Researcher: What surface of the target, the bacterial ribonuclease VapC, does this minibinder cover?

Modeller: A largely helical patch of hydrophobic side chains with charged residues around its rim. The binder lays its first helix and part of its sheet against it. All structures and binding effects here are inferred by computation, not observed.

Researcher: The target sequence is MRVLIDTNIWLDIVLGREEFYDPAFAVLCECIDGDEEMCVAATTLKDVFYIVERLQGAEAAYGAVERMLELARVVAVDDLVCRRALDLERPDYEDGIIAAAAEADAVDLIVTRDEDAFAEAAARRLTPVQLMVECGWEVAAI

The starting binder is MSDMRIRAEFITPDVLDVEVVSDDPFDAYAVLRALSQQGWRARAYMSRLEDGTYLFELIRRRR

This is the structural model for those sequences.
């Protein structure tokens, strides 16, 4: 199964966002354990770099991108994707690009915390918590 | 560069407990991926963000 991991999920892990960290960690573990193909949008890499660079410096930002590329395959953002994203008016163009890139790559599932972000996407959309419930797993704190 | 420690213990020949300690959660993913490629399947995983501890309980995949 091809699973696109949205920008916020990567940030939850990279930045250790306490409220959201445990479900995000578990989702990537499920993908690895199930031998799922994790995907990342090319624009997500840029966004993660930008945010991490501002908060933790350039070395940390390059490290984050490198580690993301070790886990995930990049889905392309090309001319057709950018044009298709204009047809996906909601909620904004950035989400439209991710939805169009997922469509072009035949991604099966988008994992995001924002259920509204990909409302017009062809792929299924689940939050980390919804995916864990669907798989019958609960995230355990130690 | 984070310091990573790995401890592994066979509970039975088919059940393996692995502890990863690292300040980088991607180290835990790399360990899990390597174990999965060697024929192990996780049946439980836990994390403790405050001290960077990651625990996997794994079982051997059947052929």
């Amino acid at each position: 199964m091809r699973v696109l991991i949205d920008t916020n999920i990567w940030l939850d892990i990279v930045l250790g966002r306490e409220e959201f960290y445990d479900p995000a960690f578990a989702v990537l573990c499920e993908c690895i354990d199930g031998d799922e193909e994790m995907c990342v949008a090319a624009t997500t890499l840029k966004d993660v770099f930008y945010i991490v660079e501002r908060l933790q410096g350039a070395e940390a930002a390059y490290g984050a991108v490198e580690r993301m590329l070790e886990l995930a395959r990049v889905v392309a953002v090309d001319d057709l994707v950018c044009r298709r994203a204009l047809d996906l008016e909601r909620p904004d163009y950035e989400d439209g690009i991710i939805a169009a890139a997922a469509e072009a790559d035949a991604v099966d599932l988008i994992v995001t915390r924002d259920e509204d972000a990909f409302a017009e996407a062809a792929a299924r959309r689940l939050t980390p918590v919804q995916l864990m419930v669907e798989c019958g797993w609960e995230v355990a704190a130690i | 560069m984070s310091d990573m420690r790995i401890r592994a213990e066979f509970i039975t020949p088919d059940v393996l407990d692995v502890e990863v300690v690292s300040d980088d959660p991607f180290d835990a993913y790399a360990v899990l991926r390597a174990l999965s490629q060697q024929g192990w399947r996780a049946r439980a995983y836990m994390s403790r963000l405050e001290d960077g501890t990651y625990l996997f309980e794994l079982i051997r995949r059947r052929r």

What happens with D27->M and A42->Y?

Modeller: This mutant scores below the baseline, our best design so far, and has no reliable predicted placement. Binder D27, in the first helix, normally forms a salt bridge with target R67, which methionine cannot do. Binder A42, in the third strand, hydrogen-bonds to target D33 through its backbone. The lost charge may matter, but so may the added ring.

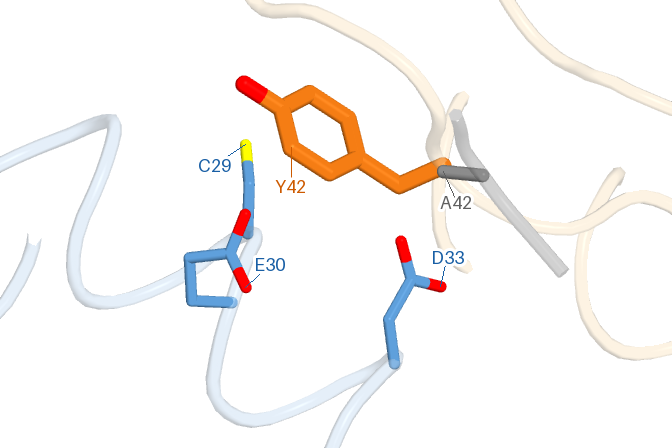
A42->Y beside target C29, E30 and D33, with the old side chain gray, the new one orange and target residues blue. Here and below, any dashes link polar atoms that lie close in one sampled model; some don't hold up in repeat predictions, and the text doesn't count them.

Researcher: What about F26->Y with L32->H, both in the first helix?

Modeller: It falls below the baseline, with an uncertain binding mode. Binder F26 nestles among target W10, I13, V14, R67, M68 and L71, while binder L32 rests on target C29 and I32. Both substitutions bring polar groups into mostly oily surroundings, and either could be costly.

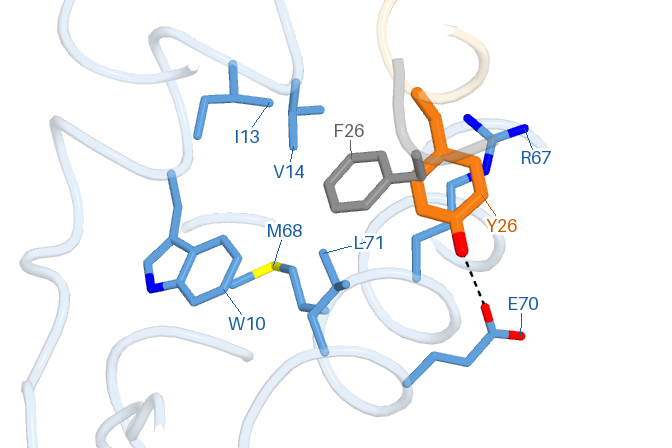
F26->Y among target W10, I13, V14, R67, M68 and L71.

Researcher: And T53->Y with Y54->I, in the fourth strand?

Modeller: That scores about level with the baseline. Binder T53 has no consistent partner, whereas tyrosine there reaches target I142. Isoleucine at 54 still leans on target F25 but gives up the hydrogen bond to target Y21. Other contacts come and go, perhaps cancelling out, and neither substitution is kept.

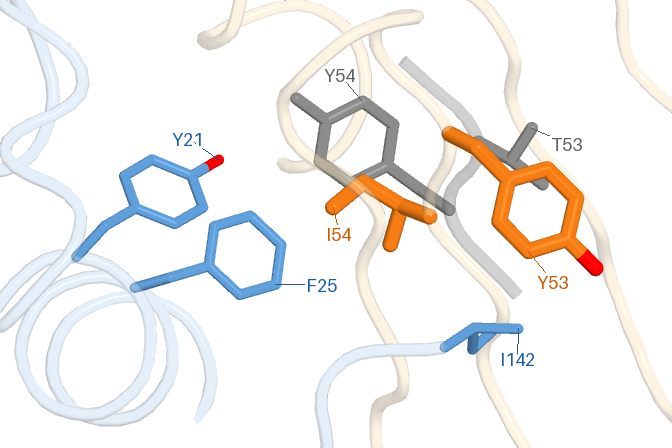
Y54->I and T53->Y with target Y21, F25 and I142.

Researcher: How does Y29->R with R43->L fare?

Modeller: Its score is below the baseline, and the predictions cannot settle where it sits. Binder Y29, in the first helix, lies against target I13, F25, L28, C29, I32 and L71. Binder R43, in the third strand, only grazes target W137. Putting a charge into the hydrophobic site at 29 is the likelier problem, though the two changes are not separated.

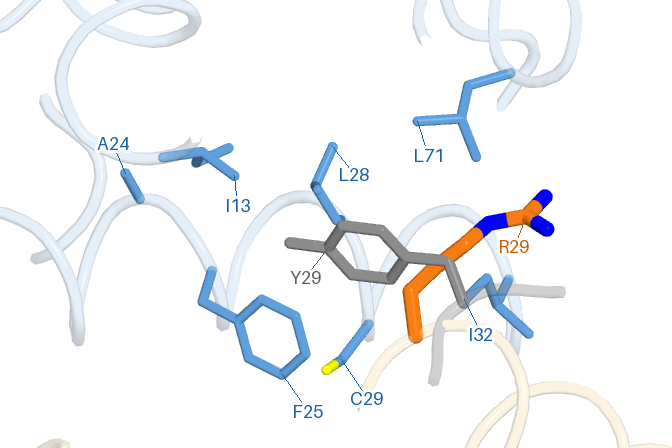
Y29->R facing target I13, F25, L28, C29, I32 and L71.

Researcher: Suppose we make F26->M and R48->V.

Modeller: The mutant lands below the baseline, without a dependable pose. Methionine keeps binder position 26 hydrophobic, but a flexible chain may fill the pocket by target W10 and M68 less well than a flat ring. Binder R48, in the third strand, merely brushes target I142, so there is little contact to lose there.

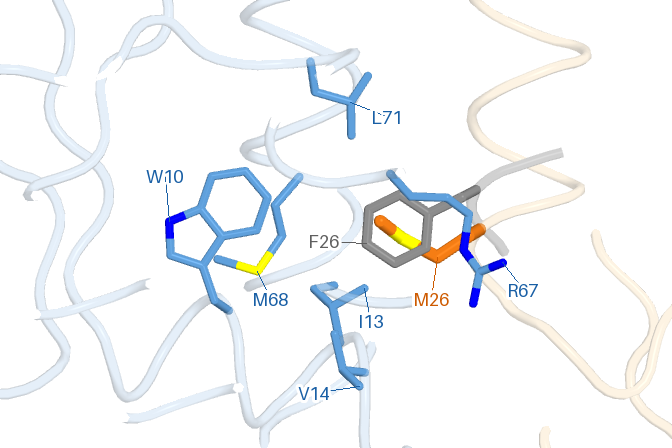
F26->M surrounded by target W10, I13, V14, R67, M68 and L71.

Researcher: What does R48->M do alone?

Modeller: It scores much the same as the baseline. Methionine makes fuller contact with target I142 than arginine does, and binder Y45 gains a hydrogen bond to the backbone of target A26. Neither brings a net predicted benefit, so R48 stays.

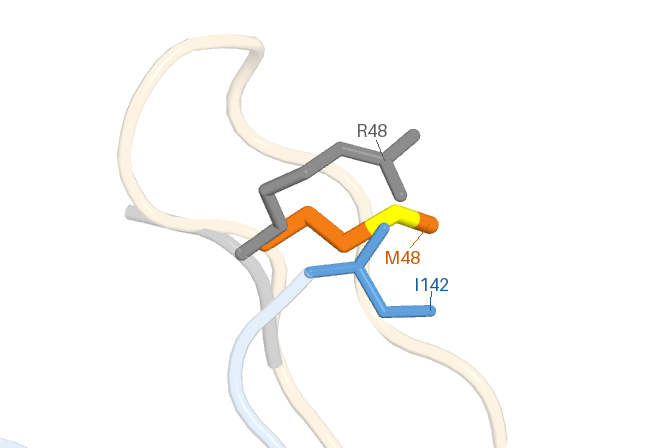
R48->M next to target I142.

Researcher: And F26->V together with L55->I?

Modeller: Below the baseline is where it scores, with its position on the target unresolved. Valine is probably too short to span the pocket from target W10 to L71 as binder F26 does. Binder L55, in the fourth strand, has no lasting target contact, although changing it could affect the fold.

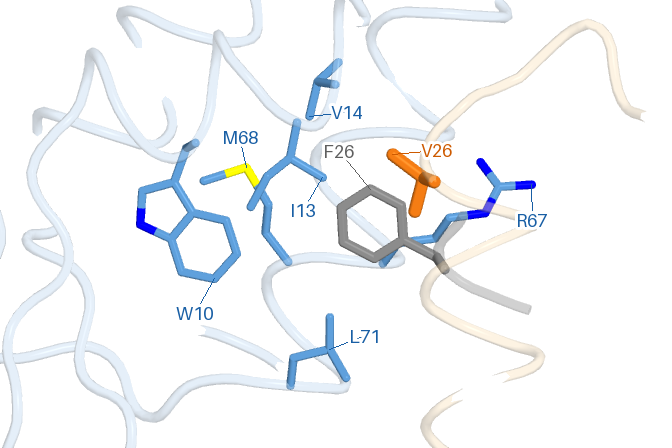
F26->V with target W10, I13, V14, R67, M68 and L71.

Researcher: What about D27->Y by itself?

Modeller: This scores below the baseline, and no trustworthy complex emerges. Tyrosine cannot replace the salt bridge between binder D27 and target R67. Here the substitution stands alone, and methionine at 27 also appears in a lower-scoring mutant, so the acid seems to matter.

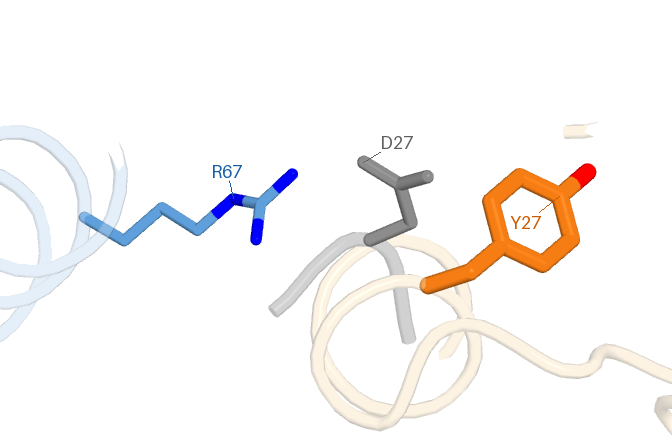
D27->Y beside target R67.

Researcher: What follows from D24->Y and R41->Q?

Modeller: A score below the baseline, and an ill-defined docking position. Binder D24, in the loop before the first helix, also pairs with target R67. Binder R41, in the third strand, lightly touches target D33. Each substitution removes a charge near an opposite one, so either could contribute.

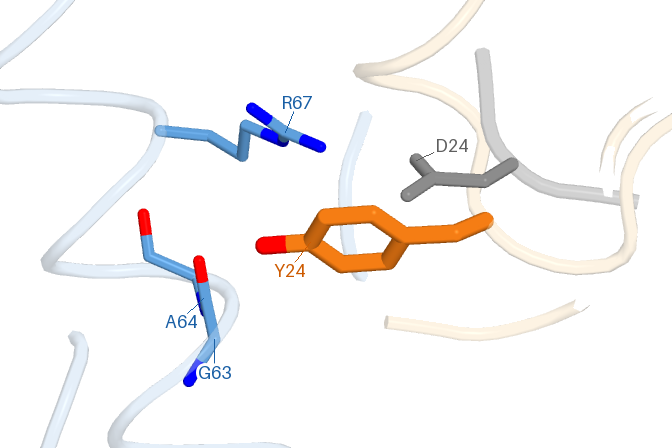
D24->Y near target G63, A64 and R67.

Researcher: How about P25->L with A42->S?

Modeller: The pair scores below the baseline and leaves the placement in doubt. Binder P25 touches target I13 at the start of the first helix, where proline's rigidity may help position F26. Serine at 42 could in principle keep the backbone bond to target D33, so the contacts offer no clear explanation.

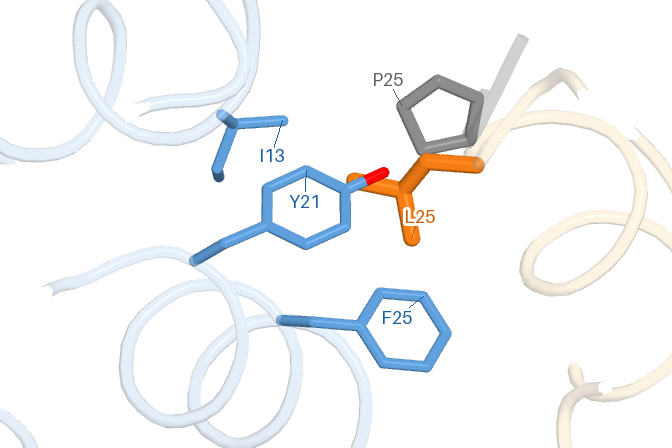
P25->L near target I13, Y21 and F25.

Researcher: And R41->Q with Y45->F?

Modeller: It comes in below the baseline, lacking a convincing bound model. Binder Y45, in the third strand, rests on target C29 and W137 and hydrogen-bonds to target E30. Phenylalanine lacks the hydroxyl for that bond. However, R41->Q is shared with another lower-scoring mutant, so losing the arginine near target D33 could equally be responsible.

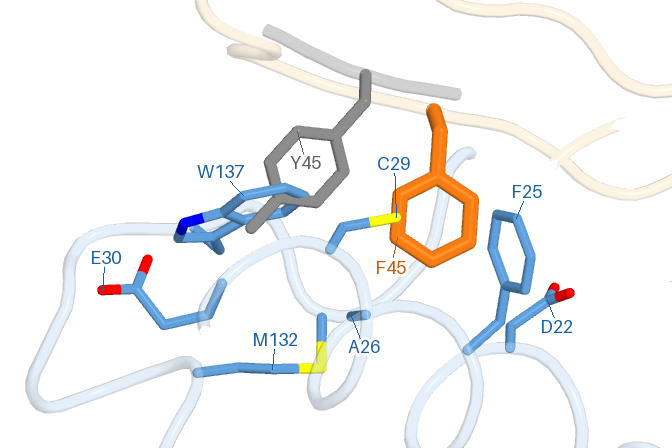
Y45->F with target D22, F25, A26, C29, E30 and W137.

Researcher: What do Y29->L and M46->E give?

Modeller: This mutant scores far above the baseline and replaces it. Leucine at binder position 29 keeps contact with target F25, L28, C29 and I32, while giving up I13, L71 and tyrosine's hydrogen bond to the F25 backbone. In the third strand, E46 touches target I142 just as methionine does. Binder F26 gains a backbone hydrogen bond to target R67, and Y45 bonds to the backbone of target A26. A compact hydrophobic residue may let the helix seat better, but neither substitution can take the credit alone.

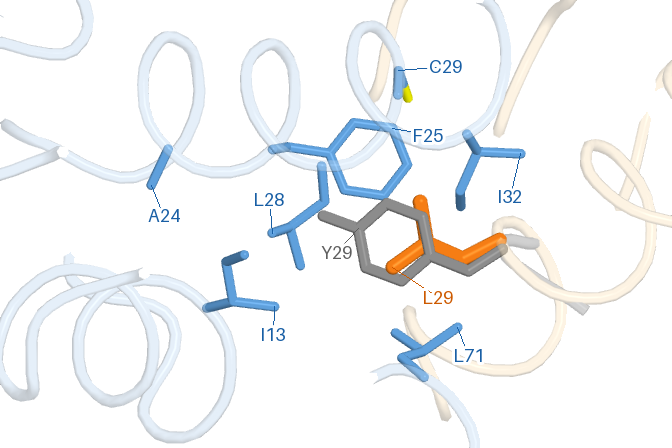
Y29->L among target I13, F25, L28, C29, I32 and L71.

Researcher: With those in place, what about Y54->S?

Modeller: It scores above the baseline and is carried forward. Serine loses the hydrogen bond to target Y21 and only skims target F25. Binder S47 now bonds to Y21 in place of target D22. Removing the ring may let the sheet settle, though isoleucine here, paired with T53->Y, gives no gain in the earlier design.

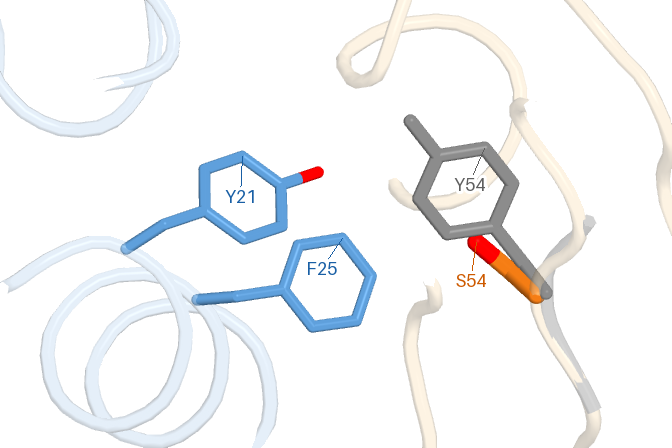
Y54->S beside target Y21 and F25.

Researcher: And then R48->D with S54->A?

Modeller: The score is roughly even with the baseline, which stays. Neither residue at binder position 48 holds a steady contact, and alanine at 54 rests against target F25. Binder S47 switches from target Y21 back to D22, and binder R61 loses a salt bridge with target D33. Position 54 seems not to need serine's hydroxyl.

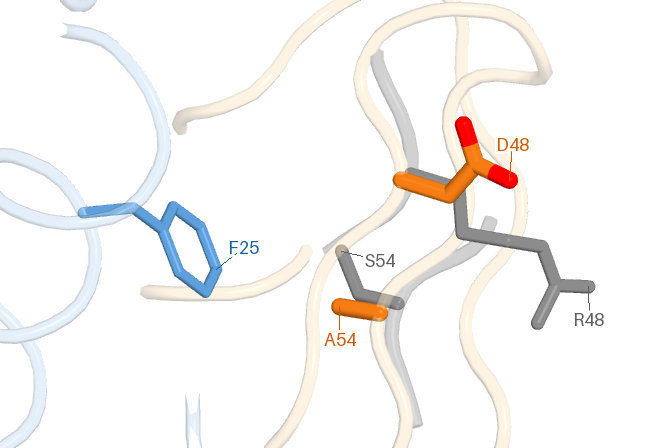
S54->A and R48->D, with target F25.

Researcher: What about R33->F and S36->N in the first helix?

Modeller: They score below the baseline. Phenylalanine keeps binder R33's contact with target I32 but loses its hydrogen bond to the backbone of target E70. Asparagine at 36 turns slight contacts into packing on target I32 and a hydrogen bond to D33. Meanwhile binder F26 loses touch with target W10 and I13, so the gains at the rim may come at the pocket's expense.

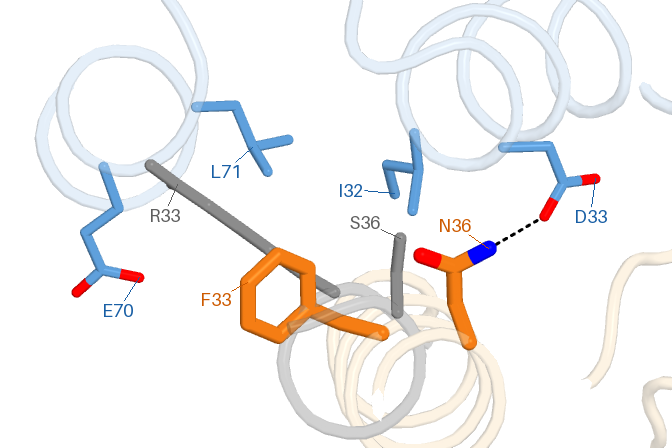
R33->F and S36->N with target I32, D33, E70 and L71.

Researcher: How do A42->L and Y45->L fare?

Modeller: Together they score above the baseline, and both are kept. Binder L42 retains the backbone bond to target D33 and adds packing against D33 and W137. Binder L45 gives up the hydrogen bond to target E30, keeps A26, C29 and W137, and adds F25. The leucines plausibly form a better hydrophobic face together, and the E30 bond appears dispensable in this pairing.

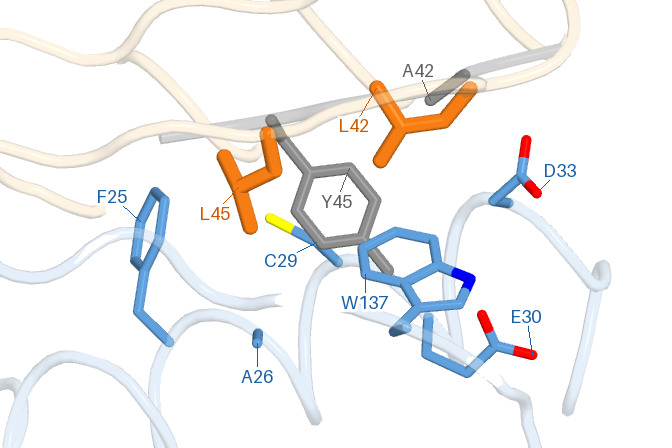
Y45->L and A42->L against target F25, A26, C29, E30, D33 and W137.

Researcher: Which design is best overall?

Modeller: That one, carrying Y29->L, A42->L, Y45->L, M46->E and Y54->S. It scores far above the start, with a confidently predicted interface.

Its sequence is MSDMRIRAEFITPDVLDVEVVSDDPFDALAVLRALSQQGWRLRALESRLEDGTSLFELIRRRR

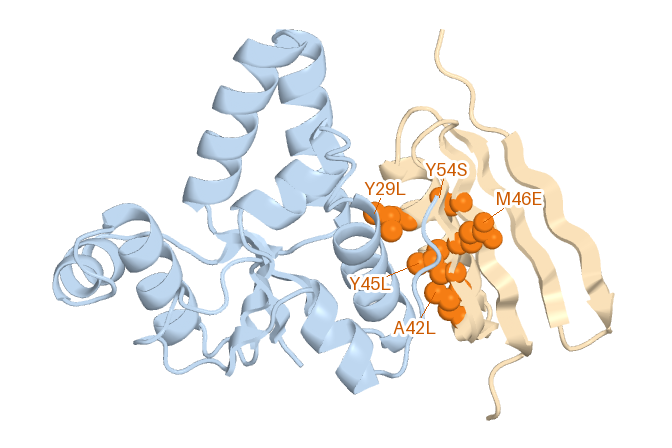
The final complex, with the target pale blue, the binder pale orange and side chains that differ from the start as orange spheres.

Researcher: So what does this target want from a binder?

Modeller: The predictions favor a hydrophobic centre with matched polar groups around it. On the binder's helix, that means phenylalanine at 26 for the pocket by target W10, V14, M68 and L71, proline just before it, and leucines at 29 and 32 over target C29 and I32. On the sheet, they favor leucines at 42 and 45 against target W137 and a small residue at 54 beside target F25.

At the rim, they favor keeping binder D24 and D27 for target R67, binder R33 for the E70 backbone, and binder R41 for target D33. Extra packing on target I142 from positions 48 or 53 shows no clear benefit, and the role of binder E46 remains unresolved. Much of this rests on paired substitutions, but the predictions argue against replacing F26, neutralizing the acids that face R67, or putting charged or polar side chains at 29 and 32.